Student: The target is a virion structural protein from unclassified Caudoviricetes, possibly just one domain of it: MFASIKEWFRNHVRTIRIAKLEEKHRKDVKAFLDKIDKWGLTVRKGRVVGNAKDISISNDARVELEVEYKTIVWEHQQALKAL
The starting design is an antibody Fv: VH: QVQLQQSGTELKKPGASVKISCKATGYYFEVYAMEWIKQRPGHGLEWIGEIQPYNGNTNYNENFKGKATFTANTSSNTVYMQLSSLTSEDSAVYYCARSDGFGTLEYWGQGTLVTVSA VL: DIVMTQSQKFMSTSVGDRVSVTCKASQNIGDDFAWYQEKPGQSPKTLIYSATTRASGVPDRFTGSASGTDFTLTITNVQSEDLAEYFCQQSDSDPDTFGGGTKLEIK

The two are predicted to dock like this:
């Protein structure tokens, strides 16, 4: 078996695993965005903000949502690095 | 692998408009903001603004409101920036860059040179 | 707007040296700060984010540090490929703003 053929198979497996991680990440972020959209909220630069109008939400609840979002993104970055 | 491919060099007359495209290759286009950056030779970098493809929301630097307009096409993984009423001050290289979700510009396009000459 | 000041526009150094690029923010921005490298003929590349965290694939010889509103990019064992312009950026408050850049030349 040629070295280039072995390298092709390794790259193919890595490509598949990356695609699975990206699909999981997209689903996780979309589910989070869909959840907070129901309250008139979105995420911008890691911060939870109102869409067109400010929605009354406690600062503690807003921070909790921001941590949840940051965790989703951070865990995805770690999973990609581990490949 | 993430790549941002921008449209080619533009030569325009004052008063015209230009539309620059930025095509993302990858599978997470819609979940991160796309940023636009202006670079004039010798003048550094200016943030023009961003678009969130998930919801189409835009945020503009006040200095570029009325000048720049962002759109996104999620079916083609492409964002666009239109610059209107071009002047010599708009001659620059324009970058699209994908945010990491925390404000860092993680991946950059190759840049699009726009030249506006009378 | 938050002003990011890179007081040195040009720096000249030699392979193997240690060099520090500085950037000062006009107000407290916490760690919402990044360093970018722009090599000749290439688009910018992220070096450091969150003030001190090296981006993936960035050599250990690049180190970010912060003290109050003073931010420093330190390059040890400078290599010829480090010929570039270095920009700082804050993302704490809109609009995002960049330093004026520091061109590093290698003798």
């Amino acid at each position: 078996m040629f070295a280039s053929i072995k390298e092709w198979f390794r790259n193919h497996v890595r490509t598949i695993r990356i695609a699975k991680l990206e699909e999981k990440h997209r689903k996780d972020v979309k589910a989070f965005l869909d959840k907070i959209d129901k309250w008139g909220l979105t995420v911008r630069k890691g911060r939870v903000v109102g869409n067109a109008k400010d929605i009354s939400i406690s600062n503690d609840a807003r921070v909790e949502l921001e941590v949840e979002y940051k965790t989703i993104v951070w865990e995805h970055q770690q999973a990609l690095k581990a490949l | 692998q993430v790549q941002l491919q921008q449209s080619g060099t533009e030569l325009k007359k004052p008063g015209a408009s230009v539309k620059i495209s930025c095509k993302a290759t990858g599978y997470y286009f819609e979940v991160y903001a796309m940023e636009w950056i202006k670079q004039r030779p010798g003048h550094g970098l200016e943030w023009i603004g961003e678009i969130q493809p998930y919801n189409g929301n835009t945020n503009y630097n006040e200095n570029f409101k009325g000048k720049a307009t962002f759109t996104a096409n999620t079916s083609s993984n492409t964002v666009y920036m239109q610059l209107s009423s071009l002047t010599s001050e708009d001659s620059a290289v324009y970058y699209c860059a994908r945010s990491d979700g925390f404000g860092t510009l993680e991946y950059w396009g190759q840049g699009t040179l726009v030249t506006v000459s009378a | 707007d938050i002003v990011m000041t890179q007081s040195q526009k040009f720096m000249s150094t030699s392979v193997g040296d240690r060099v520090s690029v500085t950037c000062k923010a006009s107000q407290n921005i916490g760690d919402d700060f990044a360093w970018y490298q722009e090599k000749p003929g290439q688009s910018p590349k992220t070096l450091i984010y969150s003030a001190t965290t090296r981006a993936s694939g960035v050599p250990d010889r690049f180190t970010g540090s912060a003290s109050g509103t003073d931010f420093t990019l330190t390059i040890t064992n400078v290599q010829s490929e480090d010929l570039a312009e270095y920009f700082c950026q804050q993302s704490d408050s809109d609009p995002d703003t960049f330093g004026g850049g520091t061109k590093l030349e290698i003798k």

Tutor: All structures and binding effects here come from prediction, not from laboratory measurement.

Student: I number each chain sequentially, with H: and L: marking the antibody's heavy and light chains and target residues left unprefixed. What does H:Asn55His do?

Tutor: It gives a predicted gain, so this variant becomes the parent. In CDR-H2, histidine keeps asparagine's hydrogen bond to Thr42, on a target strand, and also rests against that residue. The ring may help by adding contact without giving up polarity.

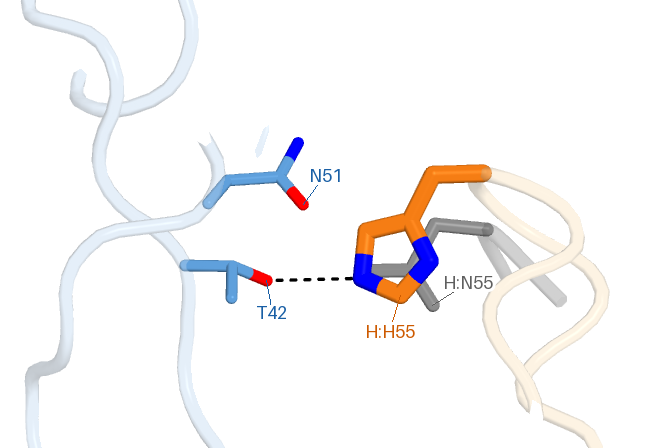
H:Asn55His near Thr42 and Asn51, with the old side chain gray, the new one orange and target residues blue. Dashes in these pictures mark polar contacts in a single prediction; the discussion ignores those that don't recur across predictions.

Student: What about H:Asn59Trp with L:Ser91Trp?

Tutor: The pair ranks higher and is carried forward. H:Trp59 covers Thr42 as well as Arg44, which asparagine already touched. In CDR-L3, L:Trp91 lies against Lys45, replacing a backbone hydrogen bond. H:Gln52 also gains hydrogen bonds to Thr42 and the Val43 backbone. Broad rings plausibly suit the long stems of arginine and lysine, though neither change can take the credit alone.

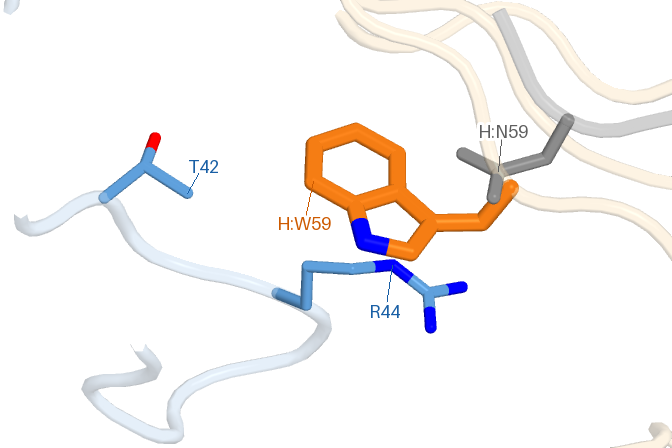
H:Asn59Trp beside the target's Thr42 and Arg44.

Student: And L:Asp96Thr?

Tutor: It ranks about level, so the parent stays. The salt bridge to Lys45 goes, and threonine only grazes that residue. The bridge seems dispensable, perhaps because L:Asp94 also pairs with Lys45.

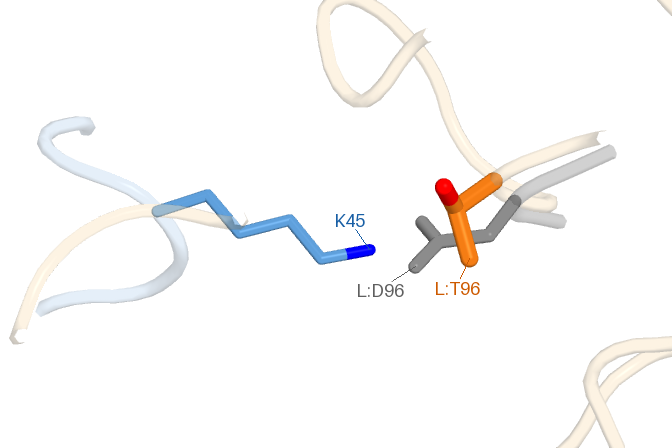
L:Asp96Thr beside the target's Lys45.

Student: How does L:Tyr49Arg fare?

Tutor: The prediction is essentially unchanged, and the parent stands. This framework tyrosine only brushes Lys81, and arginine only brushes Gln77, which suggests a peripheral position.

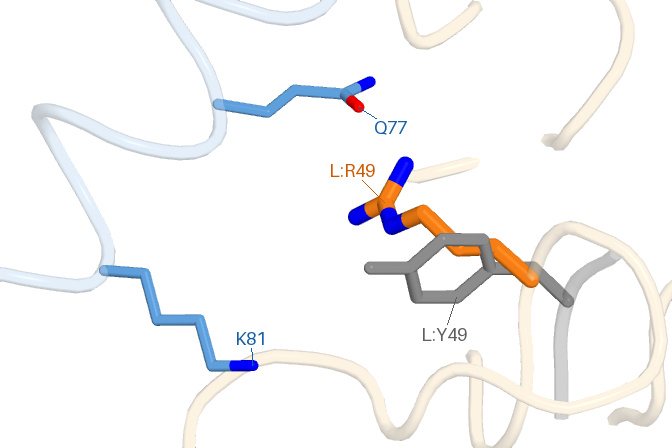
L:Tyr49Arg near the target's Gln77 and Lys81.

Student: Suppose H:Tyr54Glu comes with L:Tyr49Lys.

Tutor: That is a large predicted loss. H:Tyr54 lies against Leu33 and Asp34 on a target helix, hydrogen bonding to Asp34's side chain and backbone. Glutamate trades this for a salt bridge to Lys30 and puts negative charge near Asp34. L:Lys49 makes no lasting contact, and its position tolerated arginine, so H:Glu54 is the likelier cause.

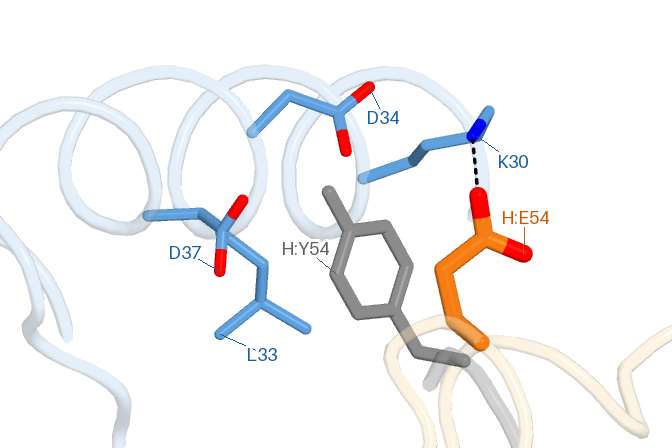
H:Tyr54Glu among the target's Lys30, Leu33, Asp34 and Asp37.

Student: What happens with H:Phe102Arg?

Tutor: It is predicted to bind worse. This CDR-H3 phenylalanine nestles against Gly46, Tyr69, Lys70 and Val73, while arginine retains only Val73. L:Asp92 also loses its salt bridge to Arg47. A charged, flexible side chain probably fits this largely nonpolar patch poorly.

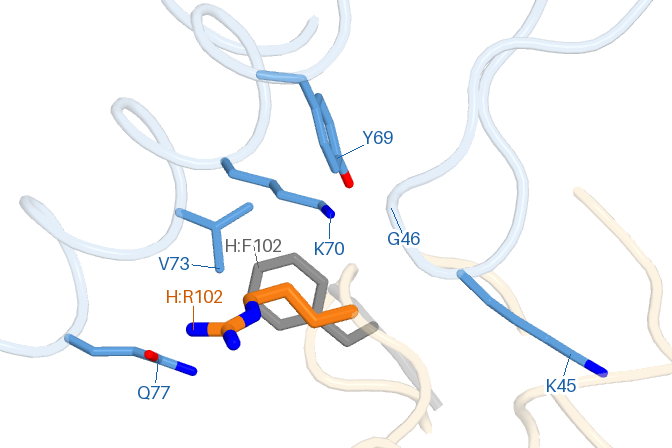
H:Phe102Arg with the target's Gly46, Tyr69, Lys70, Val73 and nearby residues.

Student: How about H:Glu30Asp plus H:Asn57Lys?

Tutor: The modelled interaction gets stronger, making this the new parent. In CDR-H1, glutamate was only skimming Lys30, whereas the shorter aspartate forms a salt bridge with Arg26. H:Lys57 gives up a hydrogen bond to Asn51 and hardly reaches Gly40. Elsewhere, H:Asp100 gains a hydrogen bond to Gln77. The new bridge is a plausible reason, but the changes are not separated.

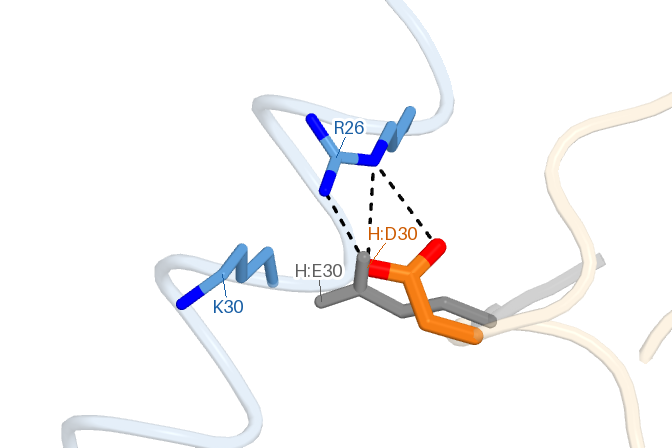
H:Glu30Asp near the target's Arg26 and Lys30.

Student: What if H:Trp59Ser and L:Trp91Ser come together?

Tutor: The variant ranks far lower. H:Ser59 touches and hydrogen bonds to Arg44 but leaves Thr42, and L:Ser91 has no steady hold on the target. H:Gln52 loses its hydrogen bonds too. Small polar groups apparently cannot replace the rings' broad contact.

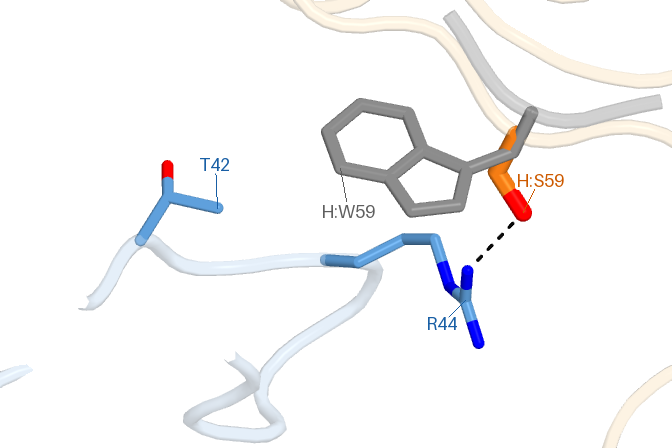
H:Trp59Ser beside the target's Thr42 and Arg44.

Student: And H:Val31Leu with H:Tyr32Phe?

Tutor: These are expected to hurt badly. Valine fits against Arg26, Val29 and Lys30, but leucine keeps only Arg26. Phenylalanine lacks the hydroxyl that bonded to Glu22, and the H:Asp30 salt bridge disappears. Either change could be responsible, although both look conservative.

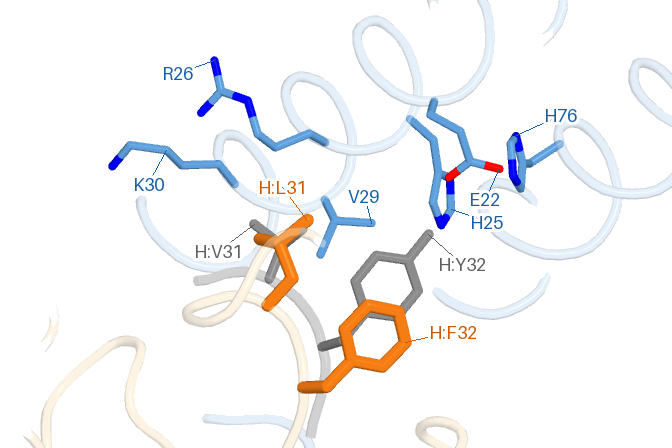
H:Val31Leu and H:Tyr32Phe with target residues including Glu22, Arg26, Val29 and Lys30.

Student: What does H:Trp59Ser do alone?

Tutor: It ranks lower. Serine again bonds to Arg44 and leaves Thr42, while the H:Gln52 hydrogen bonds and the salt bridge from H:Glu50 to Arg44 are lost. Tryptophan may therefore support its neighbors' contacts as well as its own. The drop is smaller than with both serines, implying that L:Trp91 contributes too.

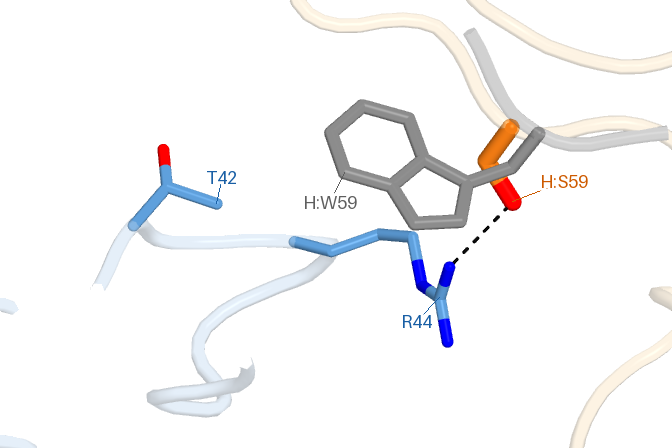
H:Trp59Ser with the target's Thr42 and Arg44.

Student: How does H:Gly101Gln do alongside L:Asp92Asn?

Tutor: The modelled interaction weakens. Glycine's backbone bonds to Tyr69; glutamine instead bonds to His25 and the Gly46 backbone and leans on Tyr69 and Val73. L:Asn92 keeps the backbone hydrogen bond to Arg47 but cannot form the salt bridge. H:Tyr32 and H:Asp100 lose their hydrogen bonds, and these combined losses may outweigh the additions.

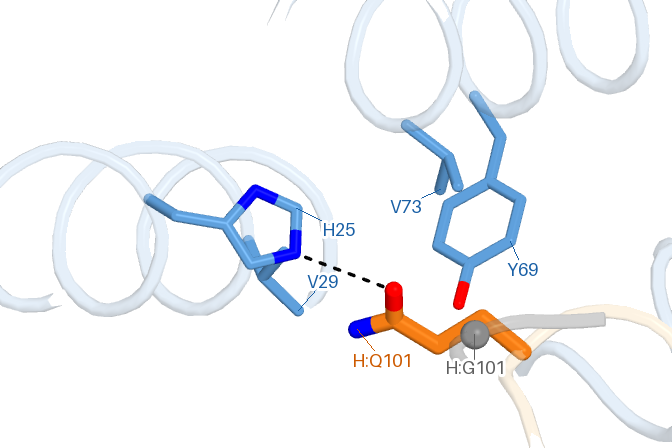
H:Gly101Gln among the target's His25, Val29, Tyr69 and Val73.

Student: What about H:Val31Glu with H:His55Asn?

Tutor: They are predicted to bind much worse. Glutamate abandons valine's snug fit for a hydrogen bond to His25, and H:Asp30 and H:Tyr32 lose their links to the helix. H:Asn55 still bonds to Thr42 but reverses an earlier predicted gain, so both changes may contribute.

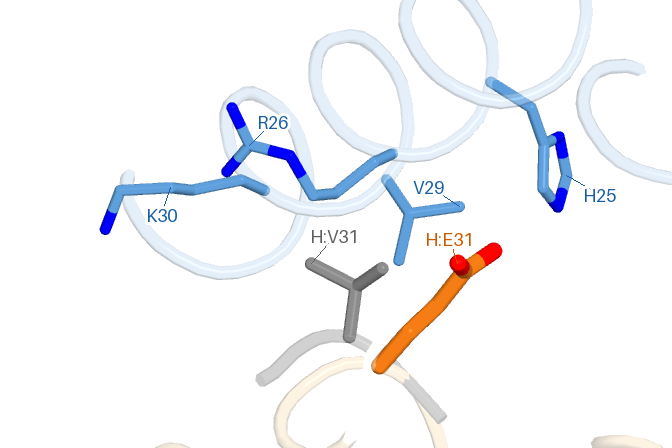
H:Val31Glu near the target's His25, Arg26, Val29 and Lys30.

Student: And H:Tyr54Gln with L:Asp96Gln?

Tutor: The predicted loss is large. H:Gln54 still touches Leu33 and bonds to Asp34, but loses the packing and backbone bond there, while H:His55 lets go of Thr42. L:Gln96 drops the Lys45 salt bridge. Since threonine shed that bridge without apparent cost, I suspect the missing tyrosine.

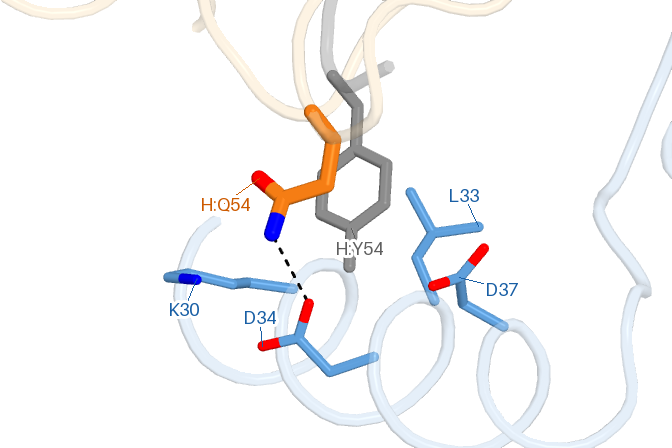
H:Tyr54Gln with the target's Lys30, Leu33, Asp34 and Asp37.

Student: Where does H:Val31Ser with H:Tyr54Lys land?

Tutor: It ranks far below the parent. Lysine forms a salt bridge with Asp34 and touches Asp37, but leaves Leu33. Serine makes only glancing contact with the helix, H:Tyr28 comes away from Glu22 and Glu23, and H:Asp30 loses Arg26. A complementary charge does not seem to make up for the lost fit.

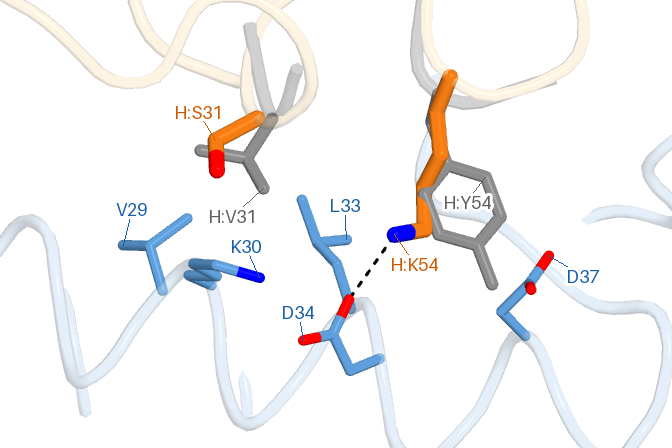
H:Tyr54Lys and H:Val31Ser near the target's Val29, Lys30, Leu33, Asp34 and Asp37, with the old binder laid onto the new pose.

Student: What comes of H:Tyr32Arg and H:Gly101Asn?

Tutor: They are expected to hurt. Arginine could in principle pair with Glu22, yet hardly touches it, so tyrosine's hydrogen bond goes unreplaced. Asparagine adds bonds to His25, Tyr69 and Gly46 and packs against Tyr69 and Val73, but H:Asp100 loses Gln77 and H:Tyr54 loosens from Asp34. The new contacts may come at their neighbors' expense.

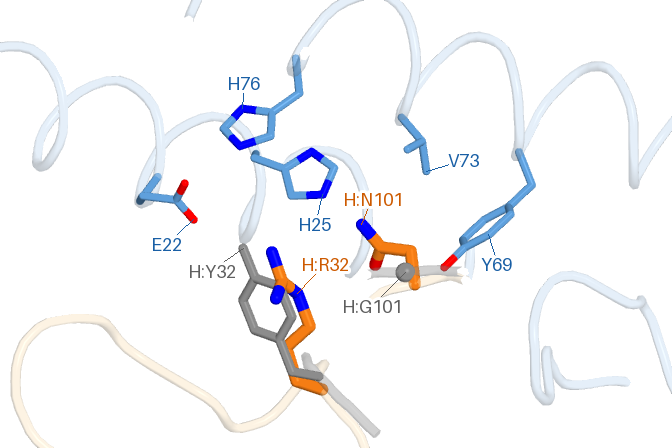
H:Gly101Asn and H:Tyr32Arg with target residues including Glu22, His25, Tyr69 and Val73.

Student: How about H:Lys57Asp with L:Asp94Asn?

Tutor: This variant is predicted to bind worse. H:Asp57 touches and hydrogen bonds to Thr42, where lysine did little, but H:Gln52 loses its bonds to that strand. Neutral L:Asn94 gives up the salt bridges to Arg44 and Lys45. That lost charge is a plausible cause, though it is not isolated.

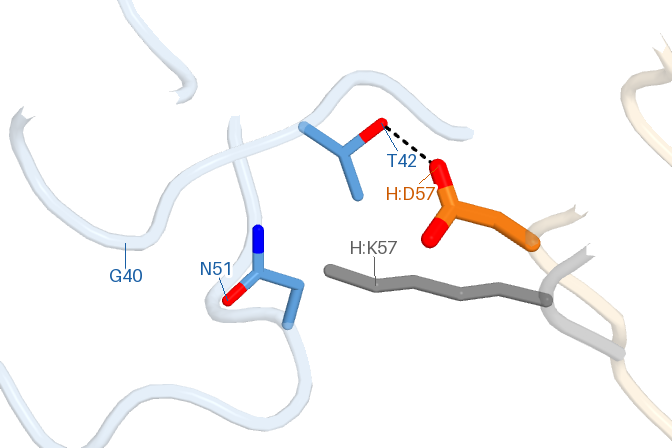
H:Lys57Asp near the target's Gly40, Thr42 and Asn51.

Student: And H:Tyr54Lys with H:Gly101Ile?

Tutor: The modelled interaction gets much weaker. Lysine touches Leu33 and pairs with Asp34, but sits near the like-charged Lys30. Isoleucine packs against Tyr69 and Val73, trading the backbone bond to Tyr69 for one to Gly46. H:Tyr32 and H:Asp100 lose their hydrogen bonds. With opposite charges flanking H:54, a neutral ring may fit better than either charge.

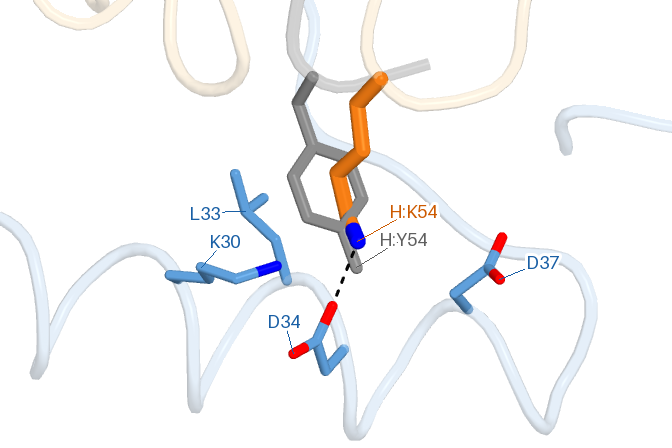
H:Tyr54Lys among the target's Lys30, Leu33, Asp34 and Asp37.

Student: Which design comes out best overall?

Tutor: The parent carrying H:Glu30Asp, H:Asn55His, H:Asn57Lys, H:Asn59Trp and L:Ser91Trp ranks far above the start, with a confidently predicted interface.
Its sequence is: VH: QVQLQQSGTELKKPGASVKISCKATGYYFDVYAMEWIKQRPGHGLEWIGEIQPYHGKTWYNENFKGKATFTANTSSNTVYMQLSSLTSEDSAVYYCARSDGFGTLEYWGQGTLVTVSA VL: DIVMTQSQKFMSTSVGDRVSVTCKASQNIGDDFAWYQEKPGQSPKTLIYSATTRASGVPDRFTGSASGTDFTLTITNVQSEDLAEYFCQQWDSDPDTFGGGTKLEIK

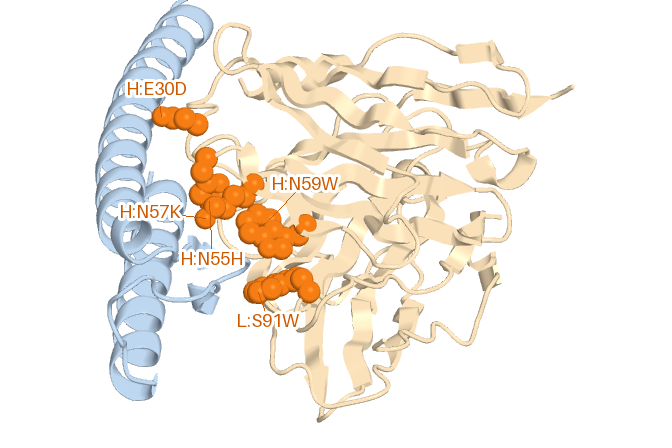
The whole final complex, with the target pale blue, the binder pale orange and side chains that differ from the start as orange spheres.

Student: So what does this target want from a binder?

Tutor: Around Thr42 to Arg47, the predictions favor broad rings at H:59 and L:91, histidine at H:55 and hydrogen bonding from H:Gln52. The acidic H:Glu50, L:Asp92 and L:Asp94 meet that stretch's positive charges, while L:96 and L:49 look more forgiving.

Along the helix from Glu22 to Asp34, they favor aspartate at H:30, compact valine at H:31 and tyrosines at H:32 and H:54, whose hydroxyls can reach acidic residues. By Tyr69 and Val73, they favor phenylalanine at H:102 next to glycine at H:101.

They argue against trading the key rings for small or charged side chains, replacing H:Val31 or enlarging H:Gly101, although most of that evidence comes from paired changes. Above all, avoid adding a hydrogen bond or salt bridge at the cost of the close fit around it.